Scientist: The target is an ESAT-6-like protein from Mycolicibacterium: MAADEVRVNAHEAFNTAHVVANHAQELHEELQRLTQEWANLSHGWQGVAASAYTQSWEEWQEGARKIVDVLSDEAEKLARAAAMYDETDSSSAHALNELDL

The starting design is an 84-residue minibinder: DDKLKKLKKKLKKLFKKIDKILELIVAAFKNLGVDVKEIRKALKEFLKPAEKFLDALGDDGDDLKKAQKKIKEILEKLEKIDDD

Predicted structure:
């Protein structure tokens, strides 16, 4: 039935949005920890190796942070899209669904 | 050396998490038509700095380069979505 497929797709989108948001938060936290580990690593090096890698690390960290930011934004967009489906579907869905599509 | 091995291990975990999230986003794009331009741009901007950093770390970066290849594969998938 088309109505059943719509409800399944909305629930899958909501579940996917939730999973993506959780993973984006985990990436954010891992990136923060990795940044601290780099500070600890470069401080413990004899200075020569840390100096040689500083530019490439800074570019890497900025790129990784941009990925995390974009993933967080996309998770929010997906969550809003899923919430719109869920909002439409949450009331007596079988009785009111014909209006939604 | 031990600190460097610890950093490489954490980098592998970060890449694996990025891969998982990107796979979920690709699936969502097929279902919901989510715009991939910003993700694709961020991945392209990340790949060169990641290669430079892994090359600067030396030969021990090979395992990390394998993890990065998965990100490149996902970028190629995202580019095909944009072309279509």
């Amino acid at each position: 039935m088309a109505a059943d497929e719509v409800r399944v797709n909305a629930h899958e989108a909501f579940n996917t949005a939730h999973v993506v948001a959780n993973h984006a938060q985990e990436l954010h936290e891992e990136l923060q920890r990795l940044t601290q580990e780099w500070a600890n690593l470069s401080h413990g090096w004899q200075g020569v190796a840390a100096s040689a890698y500083t530019q490439s690390w800074e570019e890497w960290q900025e790129g990784a942070r941009k990925i995390v930011d974009v993933l967080s934004d996309e998770a929010e967009k997906l969550a809003r899209a899923a919430a719109m489906y869920d909002e439409t579907d949450s009331s007596s869905a079988h009785a009111l669904n014909e209006l939604d599509l | 050396d031990d600190k460097l091995k610890k950093l490489k291990k954490k980098l592998k975990k970060l890449f694996k998490k990025i891969d998982k999230i990107l796979e979920l986003i690709v699936a969502a794009f097929k279902n919901l038509g989510v715009d991939v331009k910003e993700i694709r741009k961020a991945l392209k901007e990340f790949l060169k700095p990641a290669e430079k950093f892994l090359d600067a770390l030396g030969d021990d970066g090979d395992d990390l380069k394998k993890a990065q290849k998965k990100i490149k594969e996902i970028l190629e998938k995202l580019e095909k979505i944009d072309d279509d």

How does it sit?

Colleague: Its first two helices lie along the target's helices, burying hydrophobic side chains against target residues such as L27, L34, W38, W60 and I67, with salt bridges at the edges. All structures and outcomes here come from computation, with nothing measured experimentally.

Scientist: Binder E45 forms a salt bridge with target K66. Which way does E45K shift affinity?

Colleague: Downward, by prediction, and the mutant has no reliable placement. Lysine facing lysine probably turns attraction into repulsion.

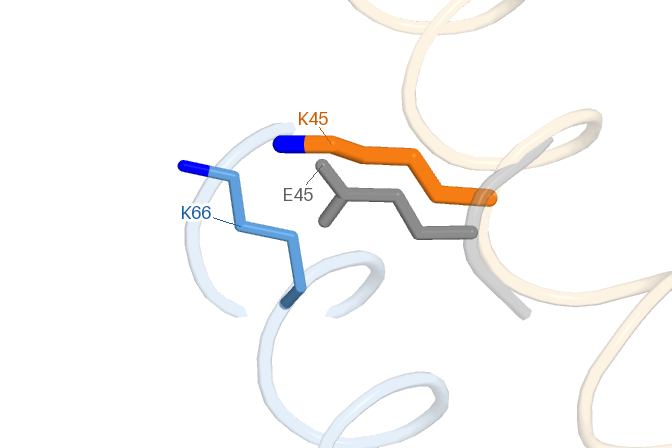
E45K near target K66, with the old side chain gray, the new one orange and target residues blue. In every panel, a dashed line is a polar contact in that particular model; the text follows the consensus of the predictions, so the two can differ.

Scientist: Binder K6 and K52 pair with target E37 and E59, respectively. What is the expected effect of K6R/K52R?

Colleague: Essentially no change in predicted binding. R52 keeps its bridge, while R6 has no lasting contact, suggesting that bridge is dispensable.

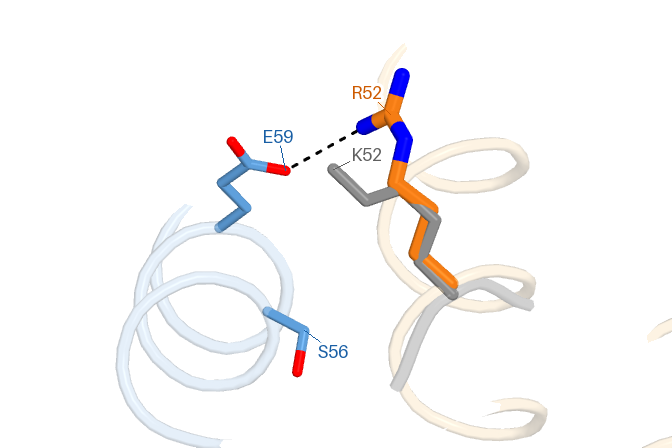
K52R beside target S56 and E59.

Scientist: If I introduce E45D at the position bridging to target K66, does binding go down?

Colleague: No, it is predicted to hold steady, although the shorter aspartate loses the bridge. Avoiding a positive charge here seems to matter more than pairing.

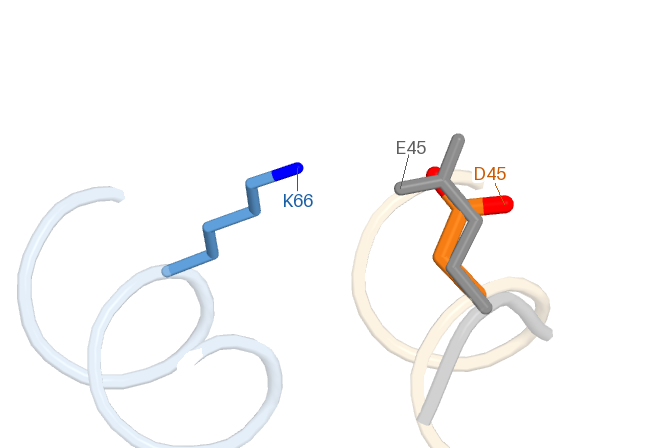
E45D near target K66.

Scientist: Binder K52 pairs with target E59, and F53 nestles among target W38, S56, W57 and W60. Does K52H/F53G bind more strongly?

Colleague: No, predicted binding weakens sharply, with no trustworthy pose. Glycine probably empties an aromatic pocket and loosens the helix, though histidine may contribute too.

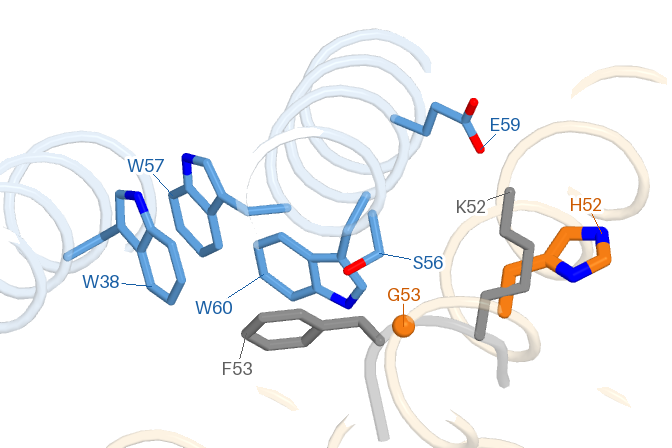
F53G/K52H laid onto the earlier design's pose, with target W38, S56, W57, E59 and W60.

Scientist: Binder loop residue D35 grazes target E74, while A56 rests on target Y53 and hydrogen-bonds to it through the backbone. Does D35F/A56S qualify as an improvement?

Colleague: It doesn't; modelled binding falls and the placement becomes uncertain. Phenylalanine might disturb the loop, or serine might suit the aromatic ring poorly.

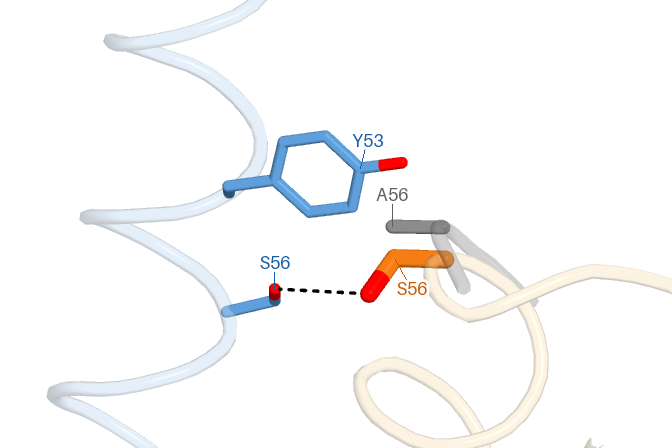
A56S beside target Y53 and S56.

Scientist: Binder L11 touches target L34 and W60, while F29 has no consistent partner. Where does L11M/F29Y move affinity?

Colleague: Neither way, in the prediction. M11 keeps the same partners, Y29 stays disengaged, and binder L7 picks up target E37. Methionine appears to be an adequate hydrophobic substitute.

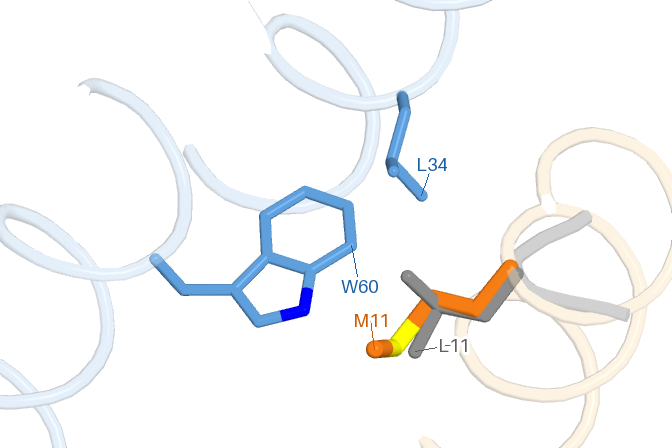
L11M against target L34 and W60.

Scientist: Binder A28 sits against target L78, and L57 brushes target Y53. What should I expect from A28S/L57Y?

Colleague: Diminished binding is expected, with no dependable pose. A hydroxyl beside leucine or a bulky ring at 57 could be responsible; the pair leaves that open.

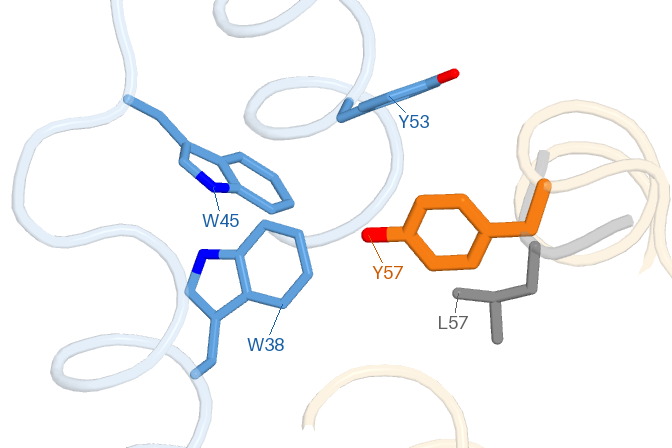
L57Y near target W38, W45 and Y53.

Scientist: D35 makes only glancing contact with target E74. Does binding drop with D35E alone?

Colleague: Yes, it is predicted to drop, and the pose is unresolved. The charge is unchanged and the contacts offer no explanation. Perhaps aspartate helps shape the loop, which would also fit the earlier mutant containing D35F.

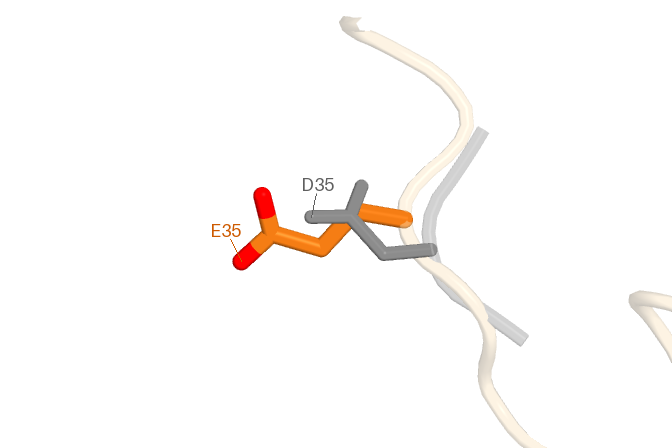
D35E, with no target residue close enough to draw.

Scientist: Binder I21 meets target H23, L27 and L71, and L57 just reaches target Y53. Does I21L/L57F beat the working design?

Colleague: No, computed binding weakens, without a convincing placement. Both mutations stay hydrophobic, so shape may be the problem, at either position.

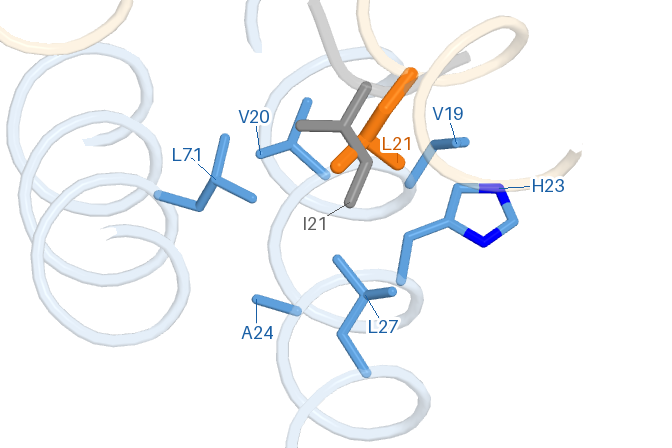
I21L among target V20, H23, L27 and L71.

Scientist: I can only afford improvements. Does K6R alone, at the bridge to target E37, qualify?

Colleague: It doesn't; predicted binding is flat. Arginine again loses the bridge, supporting the idea that this peripheral pair contributes little.

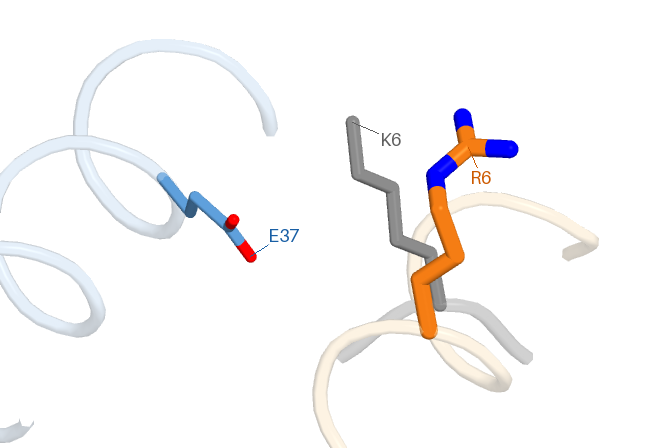
K6R near target E37.

Scientist: Binder F29 has no steady partner on the target. Which direction does F29H take affinity?

Colleague: Neither; affinity is predicted to stay about level. Histidine also stays out of contact, which probably explains the tolerance.

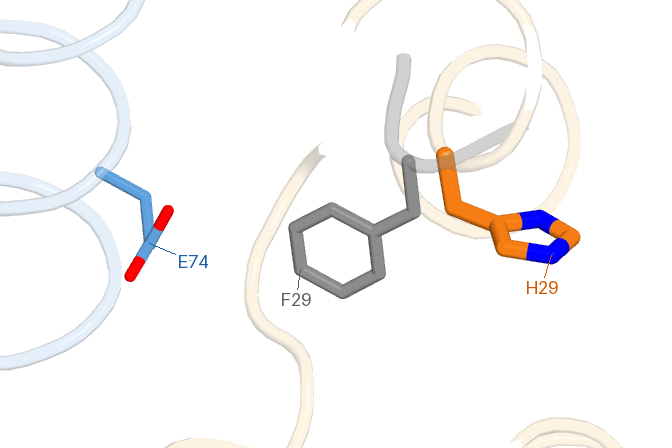
F29H near target E74.

Scientist: Binder G61 lies in a loop, without persistent target contact. What does G61V do?

Colleague: It is expected to enhance binding, and this mutant becomes the working design. Valine makes no steady contact either, so the interface doesn't explain the gain. It might restrict a flexible loop.

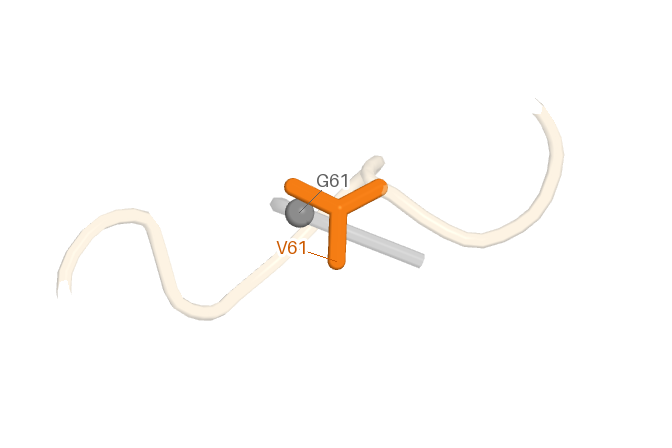
G61V, with no target residue within drawing range.

Scientist: In this working design, binder L32 touches target A13 and L78. Does L32M lower binding?

Colleague: No, modelled binding holds. Methionine keeps those partners and reaches target Y85, a reminder that added contact need not help.

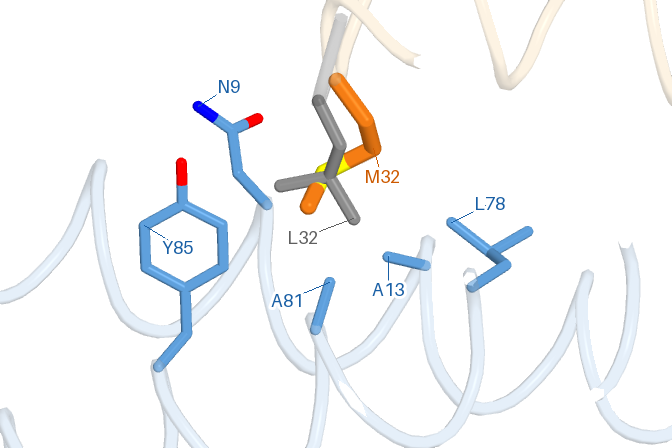
L32M among target A13, L78, A81 and Y85.

Scientist: Binder K3 leans on target L41. Does K3E give stronger binding?

Colleague: No, predicted binding roughly matches the working design. Glutamate still touches L41, so the contact probably uses the side chain's carbon stem, whatever its charge.

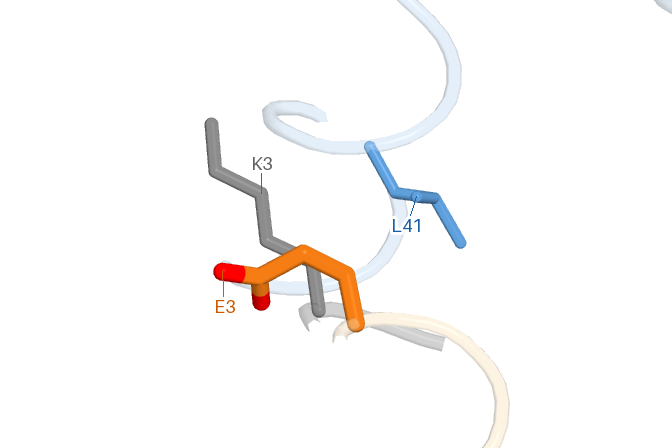
K3E beside target L41.

Scientist: Binder E38 lies against target V70. Does E38Q count as an improvement?

Colleague: It doesn't; computed binding barely moves. The similarly sized glutamine keeps that contact, so the charge appears optional.

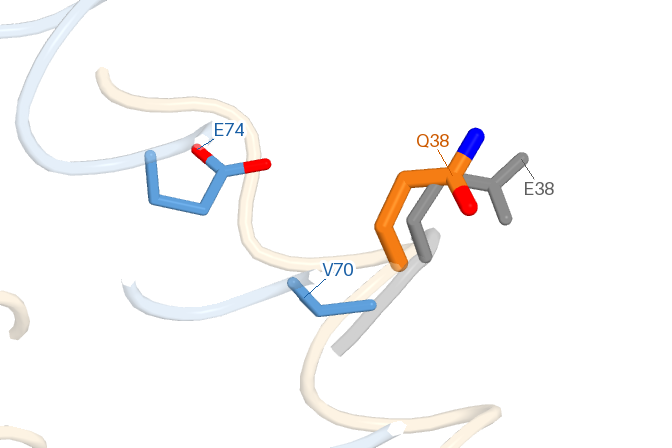
E38Q beside target V70 and E74.

Scientist: Binder L57 skims target Y53. How does L57I shift affinity?

Colleague: Affinity is predicted to be unchanged, though isoleucine loses that light touch. The contact seems expendable, so if the earlier aromatics at 57 did harm, bulk is the likelier cause.

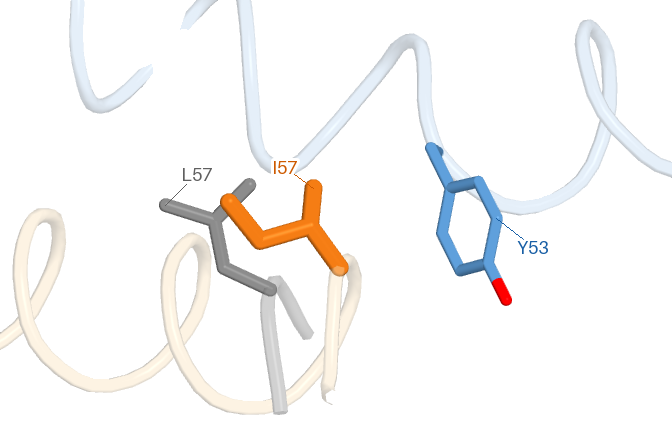
L57I near target Y53.

Scientist: Binder I21 now contacts target V20, H23, L27 and L71. What is the expected effect of I21T?

Colleague: Stronger predicted binding, so it joins G61V in the working design. Threonine gives up L27, keeps the others and hydrogen-bonds to H23. Binder K20, I25 and V34 gain contact with target H23, E74 and K77, respectively, while binder L32 loses target L78. Threonine probably suits this partly polar site by retaining isoleucine's branching and adding a hydroxyl.

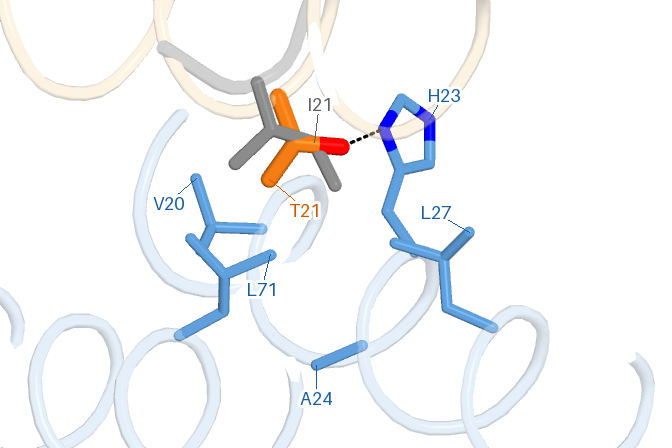
I21T among target V20, H23, L27 and L71.

Scientist: Binder F15 touches target W60, and L32 now meets target A13, A81 and Y85. Does F15L/L32V reduce binding?

Colleague: No, predicted binding rises, and both mutations are kept. L15 stays on W60, and V32 adds L78 to its position's partners. Binder L11 gains target W57, and binder K17 gains target H23 and E26. Smaller side chains may let the helix settle more snugly, but neither mutation can be credited alone.

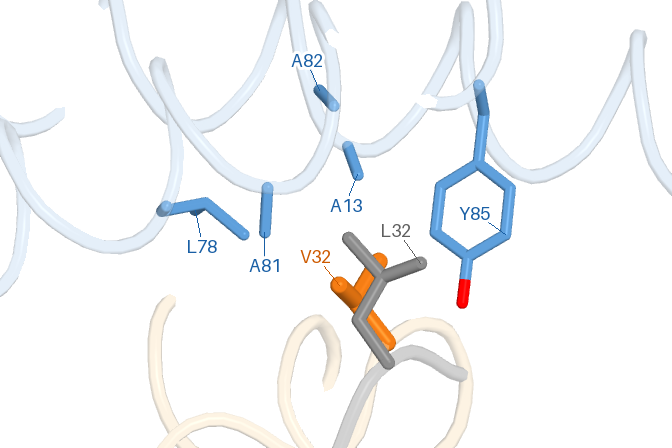
L32V among target A13, L78, A81 and Y85.

Scientist: Which design is best overall?

Colleague: The one carrying F15L/I21T/L32V/G61V, with a confidently modelled interface and far better predicted binding than the start: DDKLKKLKKKLKKLLKKIDKTLELIVAAFKNVGVDVKEIRKALKEFLKPAEKFLDALGDDVDDLKKAQKKIKEILEKLEKIDDD

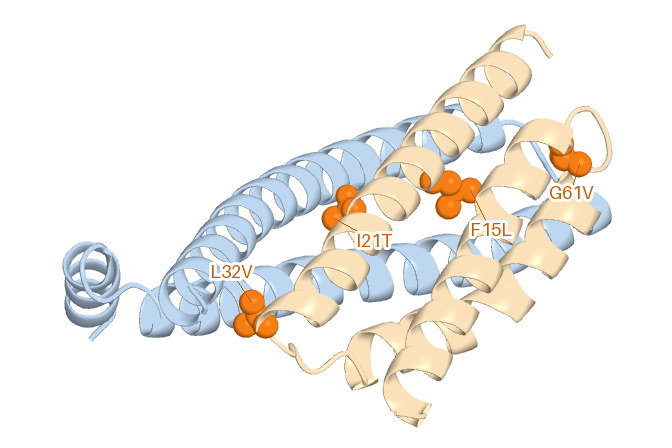
The final complex, with the target pale blue, the binder pale orange and side chains that differ from the start as orange spheres.

Scientist: What does this target want from a binder?

Colleague: The predictions favor a hydrophobic face with polar edges. On the binder's first helix, L7, L11, L14, L15 and I18 cover the target's L27, L34, W38 and W60 region. Threonine at 21 supplies a hydrogen bond to target H23, and compact A28 and V32 meet target L78. On the second helix, aromatic F46 and F53 lie against target W60, with A42 and L43 covering target I67. Several of these are never mutated, so their roles rest on modelled contacts.

Around the rim, binder K10, K17, E45 and K52 meet opposite charges, although the bridges from positions 6 and 45 prove expendable in the predictions. In the loops, aspartate at 35 and valine at 61 are favored, for reasons the contacts don't reveal.

The predictions argue against lysine at 45, facing target K66, and glutamate at 35. Because the evidence comes from paired mutations, they argue more tentatively against removing the ring at 53, placing aromatics at 57, or putting serine at 28 or 56.